Researcher: The target is a bacterial DUF4410 domain-containing protein.

Target sequence: MLLAGAAGGIRWTPPKSWKAQPERPMRAATYTVPAAPGDAEPGECAVFYFGPGQGGGVDENIRRWIGQFSAVDGKPATRAASVRGMKVTHIDVSGSYAGMGGPMAPARTPKPGYRLLGAIIEGPEGAVFFKLTGPAKTVAAARAEFEAMIESAAKG

Starting minibinder sequence: MTREERVKVVREELSRKLSIALNKAEELFNVEDTEEEAKAFFRHAGTILYHIEKLDKGDIEEVKREVDKALFKFLKLYEKVMKRN

Predicted complex (target, then binder):
């Protein structure tokens, strides 16, 4: 068995090219995503699980993630999907990313040219939140791998 | 304003407030010694959402009062943490 991630009653297969970080508080998993040629920094995929029925609503978290951008390029895109009977909501946002603190965070300088791909899987023990962030080229290069990871999700 | 229109307005207001509070809780992920407070708020957010869902058939002002109270409690904690850091 490959190094599967697990939380909230689901398991997923992370891309082989992504490097799992040591355990971090508040995260079920954290992966370093290889930087695309020309990008100065790698991407990050964080997975969150807050307990059965916890973490807030899907819409509230989509709004939350969009709010982490001080400026949004174009329109955020959301998409509903299903994986093995589990509802999945995808979000795609590009722009100037201020991180988890948004524009209100002290000492943070927004990073232009960033992209966030999110997926929220409503599993048997509640929602599991997948958040890929990084420079736009890096995230674009990782998009297929991210979507494959989401499609790999299974109960158990 | 009809009940349905008021529910829609209040739901949007409370949903927006919850989203802002969730972002503030996520900021605490990056602040030393605050992970339990942040985790507790994310854990409690499901309860807040459950109250918001009661707007359809419940007492609108009671729901608003309970949600505002929970959010205020968290925001006071957030301010205390950010002041000490």
């Amino acid at each position: 068995m490959l190094l599967a991630g697990a939380a909230g009653g689901i398991r997923w297969t992370p891309p082989k090219s992504w490097k799992a970080q040591p355990e971090r508080p508040m995260r079920a998993a954290t992966y370093t995503v290889p930087a695309a040629p020309g990008d100065a920094e790698p991407g990050e995929c964080a997975v969150f699980y807050f307990g059965p029925g916890q973490g807030g609503g899907v819409d509230e978290n989509i709004r939350r993630w969009i709010g982490q951008f001080s400026a949004v390029d174009g329109k955020p895109a959301t998409r509903a999907a299903s994986v093995r009977g589990m509802k999945v909501t995808h979000i795609d946002v590009s722009g100037s990313y201020a991180g988890m603190g948004g524009p209100m965070a002290p000492a943070r300088t927004p990073k232009p040219g960033y992209r966030l791909l999110g997926a929220i899987i409503e599993g048997p023990e509640g929602a599991v939140f997948f958040k890929l962030t990084g420079p736009a080229k890096t995230v674009a290069a990782a998009r297929a791998e991210f979507e494959a990871m989401i499609e790999s999700a299974a109960k158990g | 304003m009809t009940r349905e229109e008021r529910v829609k307005v209040v739901r949007e207001e409370l949903s927006r407030k919850l989203s802002i509070a969730l972002n503030k809780a996520e900021e605490l992920f990056n602040v030393e010694d605050t992970e339990e407070e942040a985790k507790a708020f994310f854990r409690h957010a499901g309860t807040i959402l459950y109250h918001i869902e009661k707007l359809d058939k419940g007492d609108i002002e009671e729901v608003k009062r309970e949600v505002d109270k929970a959010l205020f409690k968290f925001l006071k904690l957030y301010e205390k943490v950010m002041k000490r850091n």

Modeller: Every structure and change in binding here is predicted, not measured.

Researcher: Binder L22 rests against the target's R64. How does L22S alter recognition?

Modeller: Predicted recognition worsens, so L22 stays. No reliable pose emerges, but serine is probably too small and polar to cover the arginine's hydrocarbon stem.

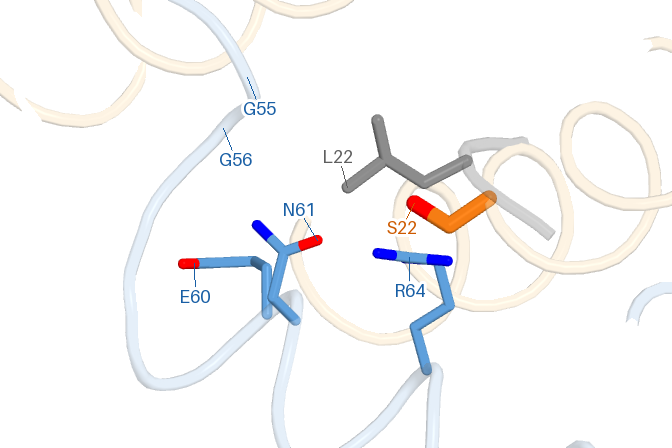
L22S on the earlier pose near target E60 and R64, with the old side chain gray, the new orange and target residues blue. Throughout, dashed lines are the polar contacts of just the one model drawn; only those that persist from model to model count as bonds in the text.

Researcher: Binder E26 forms salt bridges with target R64 and K131, hydrogen-bonds to Q68 and touches M100. Binder R43 contacts target Q54. True or false: E26D with R43S would cost some binding.

Modeller: True, predicted binding drops, and neither is kept. The pose is uncertain. Aspartate may be too short to reach glutamate's partners, though R43S could also contribute.

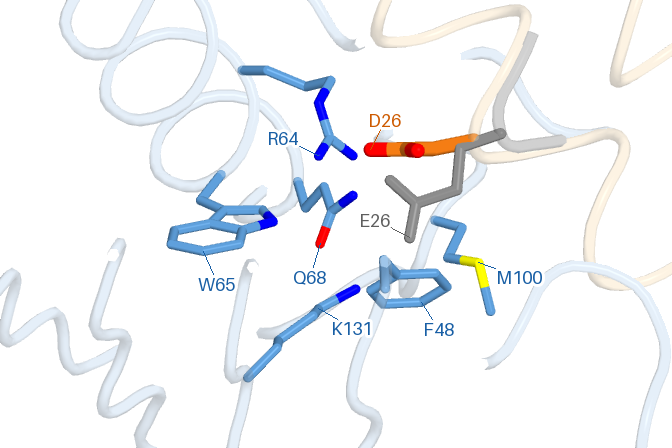
E26D on the earlier pose near target R64, Q68 and K131.

Researcher: What does E26F, replacing that same salt-bridging glutamate, do to recognition?

Modeller: Recognition is predicted to suffer, with no dependable pose. A neutral ring cannot pair with the target's R64 and K131, which likely explains the loss.

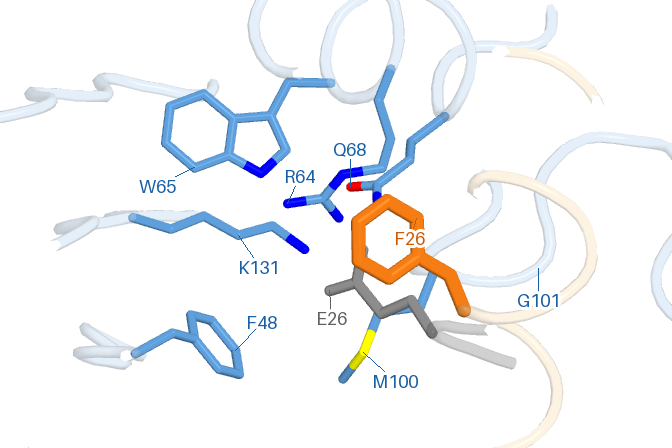
E26F on the earlier pose near target F48, R64 and K131.

Researcher: E26K reverses the charge facing those residues. Does this candidate bind less or more avidly than the template, our best design so far?

Modeller: Less avidly, by prediction, so E26 stays. Its placement is unresolved, but lysine would presumably repel both positive partners.

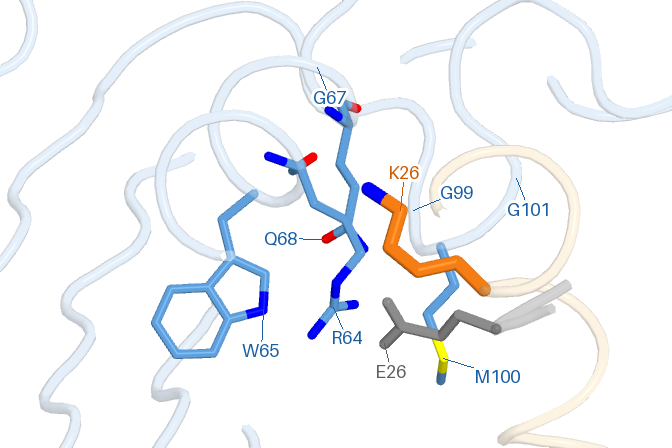
E26K on the earlier pose near target R64, Q68 and M100.

Researcher: L49, on the binder's second helix, only grazes target G56, G57 and E60. Briefly, how does L49S change binding?

Modeller: It greatly boosts predicted binding and enters the template. Serine sits against target G56 and hydrogen-bonds to the G57 backbone. A small polar side chain seems to suit this glycine-rich loop, whose backbone is exposed.

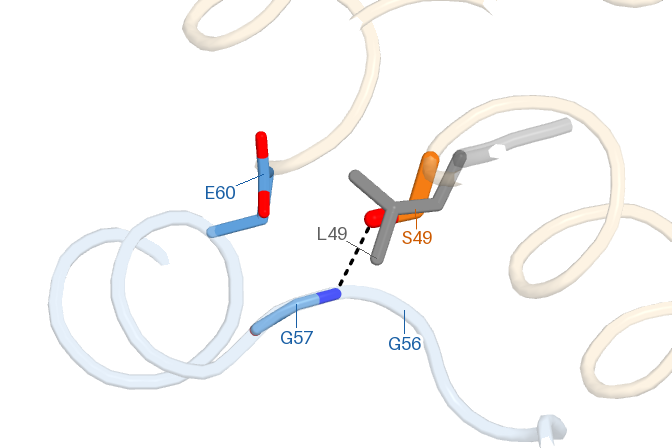
L49S beside target G56, G57 and E60.

Researcher: Binder L18 touches target E60, while binder F29 lies against target M26, F48, F50 and M100. True or false: L18R with F29G would boost affinity.

Modeller: False; predicted affinity falls, and the template stands. R18 meets target G56 and forms a salt bridge with E60, but G29 only brushes target R24. The binder shifts, losing its E12 bridge to target R63 and its S15 contacts with target E60. Removing the ring without enough replacement packing may be the cost, though neither mutation is isolated.

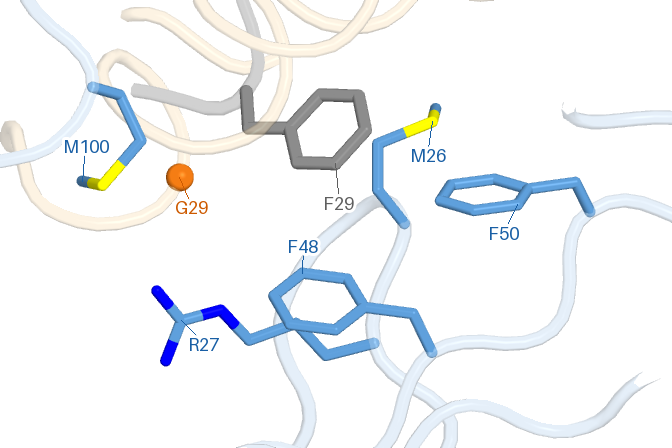
F29G beside target M26, F48, F50 and M100.

Researcher: Binder S15 hydrogen-bonds to target E60, and F72, on the binder's third helix, has no lasting target contact. How does S15E with F72E alter recognition?

Modeller: Predicted recognition worsens sharply, so both are dropped. There is no trustworthy pose to explain it. A charge replacing F72 might destabilise the binder's fold, but the two effects cannot be separated here.

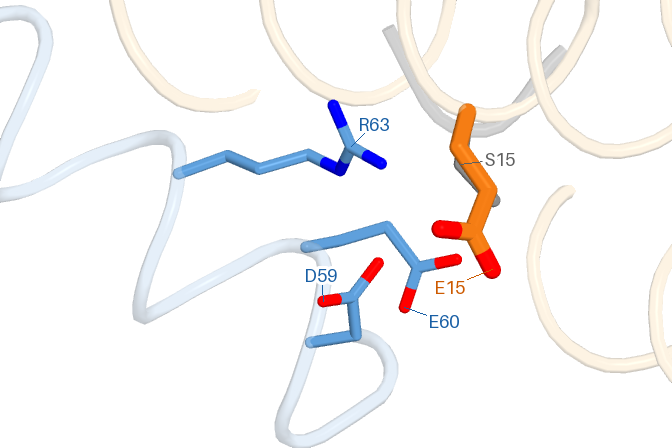
S15E on the earlier pose near target D59, E60 and R63.

Researcher: Binder F29 covers the target's hydrophobic patch around F50, and binder A45 skims target G55 and G56. True or false: F29G with A45I would cost some binding.

Modeller: False; predicted binding rises greatly, and both join the template. I45 packs against target F50, and the G29 backbone hydrogen-bonds to target R24. The binder shifts, again giving up its E12 and S15 contacts, while its L22 gains target F50 and G55. Isoleucine may replace some of the ring's packing, although the earlier F29G candidate also differs at position 18.

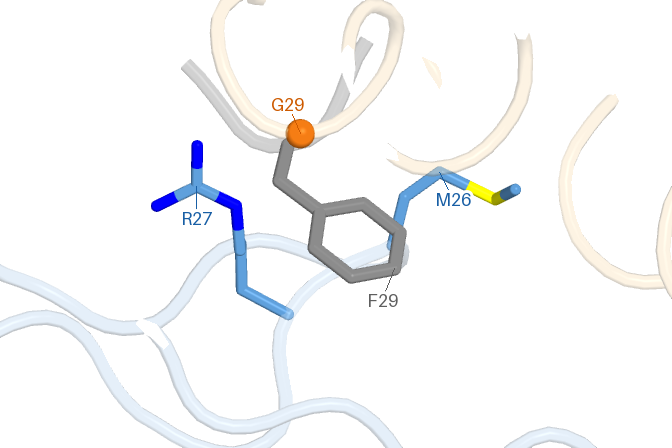
F29G near target M26 and R27, with the old binder laid onto the new pose.

Researcher: Binder E27 scarcely reaches target M100 and G101. What is the effect of E27I on recognition?

Modeller: Predicted recognition looks essentially the same, so E27 stays. Isoleucine rests on target M100 and binder A38 gains target M26, but binder G29 loses its hydrogen bond. These changes may cancel.

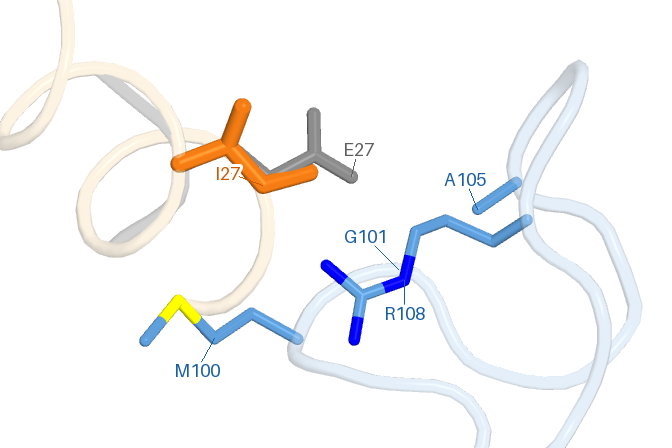
E27I beside target M100 and G101.

Researcher: Binder L18 now just grazes target G55 and G56, and D33, in a binder loop, has no steady partner. Does L18R with D33V bind less or more avidly than the template?

Modeller: More avidly, by prediction, and this becomes the template. R18 lies against target G56 and forms a salt bridge with E60, while V33 meets target M26. Charge pairing and hydrophobic packing could both help; their shares are unknown.

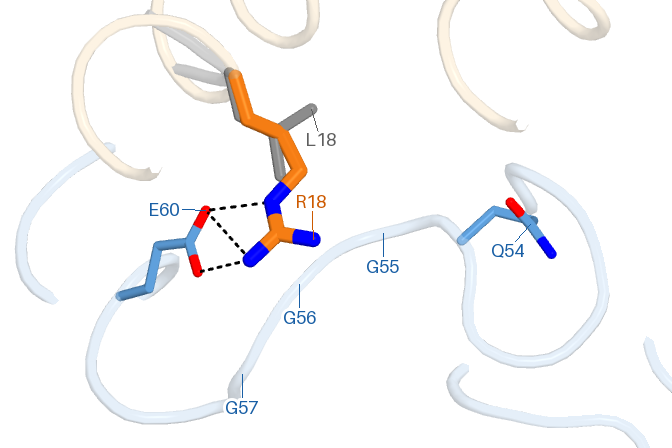
L18R beside target G55, G56 and E60.

Researcher: Binder S15 now touches target E60, and binder N30 hydrogen-bonds to target R27. How does S15E with N30E change binding?

Modeller: It leaves predicted binding about level, and neither is kept. E15 pairs with target R63 but sits near E60; E30 pairs with target R108 but sits near E44. Each attraction may be offset by repulsion. This also hints that F72E drives the earlier large loss, though the template differs.

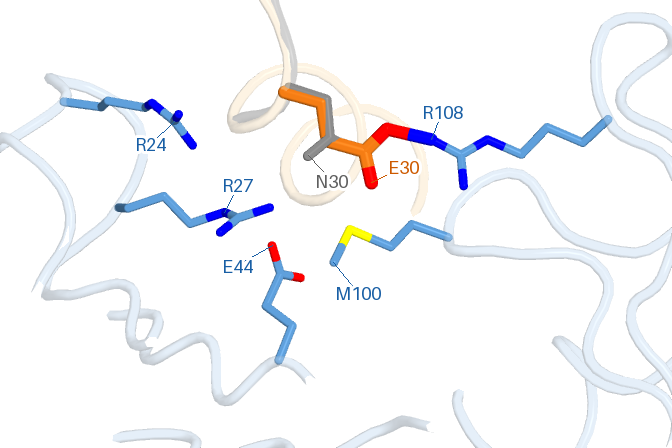
N30E beside target R27, E44 and R108.

Researcher: Binder R18 has that salt bridge to target E60. True or false: R18Q would boost affinity.

Modeller: False; predicted affinity stays about level, and R18 remains. Glutamine loses the bridge and only skims target G55 and G56. The bridge therefore seems dispensable, suggesting that D33V matters more in that pair.

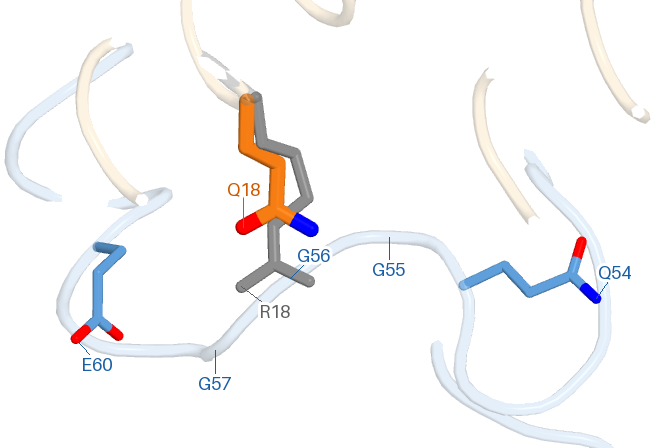
R18Q beside target G55, G56 and E60.

Researcher: Binder S19 touches target R64, and binder L28 touches target M26. How does S19P with L28F alter recognition?

Modeller: Predicted recognition worsens, so the template stands. P19 contacts target E60 and R64, while F28 keeps target M26 and adds a backbone hydrogen bond to R24. However, binder N30 loses target R27, and binder V33 trades target M26 for P25. Those losses, or proline straining the first helix, could be responsible.

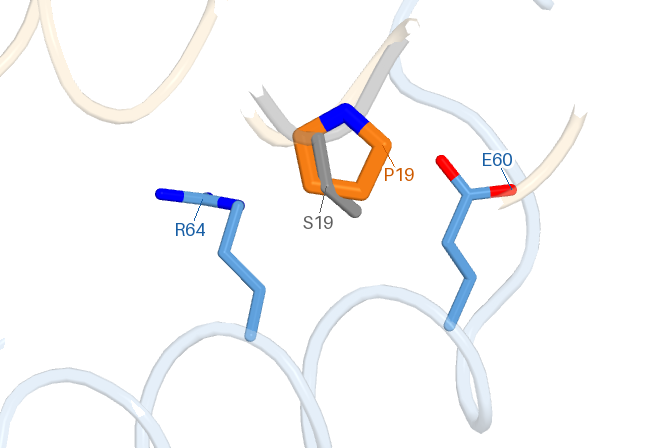
S19P beside target E60 and R64.

Researcher: Binder N30 hydrogen-bonds to target R27, and binder E35 rests on target P25. True or false: N30Q with E35F would cost some binding.

Modeller: False; predicted binding is retained, though neither is carried forward. Q30 bonds to target R108 instead, and F35 hardly reaches target P25. One hydrogen bond apparently substitutes for another, while the ring adds little.

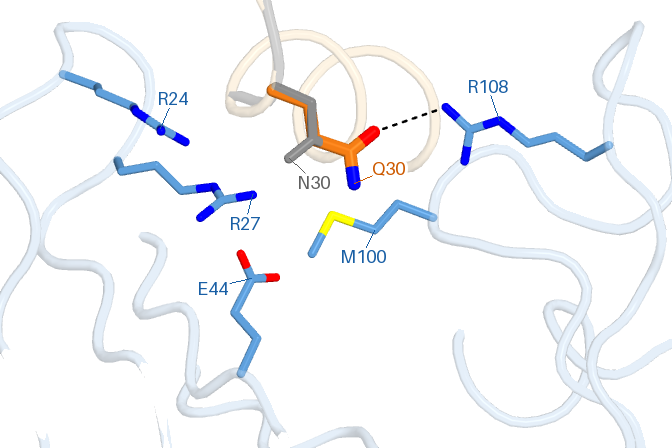
N30Q beside target R27 and R108.

Researcher: Binder N23 hydrogen-bonds to target R64 and Q68. What does N23D do to recognition?

Modeller: Predicted recognition is essentially unchanged, so N23 stays. Aspartate forms a salt bridge with target R64, keeps the Q68 bond and touches G101. The contacts do not explain why this brings no gain.

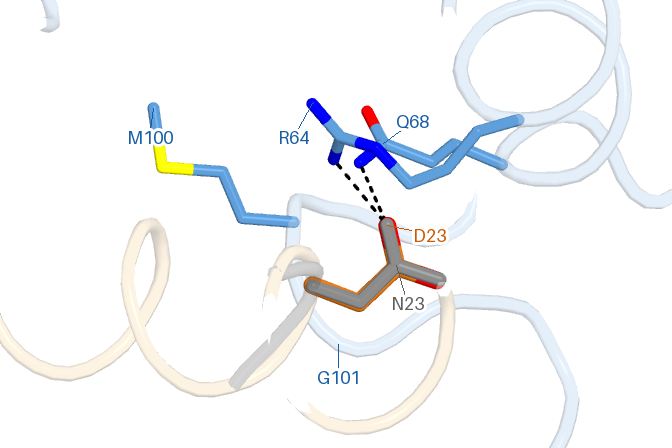
N23D beside target R64, Q68 and G101.

Researcher: Which candidate is best overall?

Modeller: The one carrying L18R, F29G, D33V, A45I and L49S, which has a confidently modelled interface and is predicted to bind far better than the start.

Its sequence: MTREERVKVVREELSRKRSIALNKAEELGNVEVTEEEAKAFFRHIGTISYHIEKLDKGDIEEVKREVDKALFKFLKLYEKVMKRN

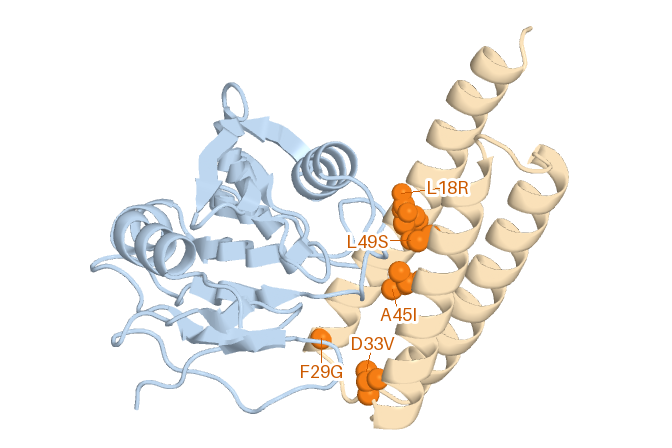
The final complex, with the target pale blue, the binder pale orange and side chains that differ from the start as orange spheres.

Researcher: What does this target want from a binder?

Modeller: On the binder's first helix, the predictions favor a hydrophobic leucine at 22 against target F50 and R64, and glutamate at 26 reaching target R64, Q68 and K131. Binder position 23 takes asparagine or aspartate to bond with target R64 and Q68.

They also favor a small polar serine at binder 49 beside the target's glycine-rich loop, glycine at 29 together with isoleucine at 45, and probably a hydrophobic residue at 33 against target M26. Binder positions 15, 18, 27, 30 and 35 appear more tolerant.

They disfavor serine at 22 and a ring or positive charge at 26. Less certainly, since these come from paired mutations, they argue against shortening E26, removing F29 without replacement packing, putting proline in the first helix or placing a charge at 72.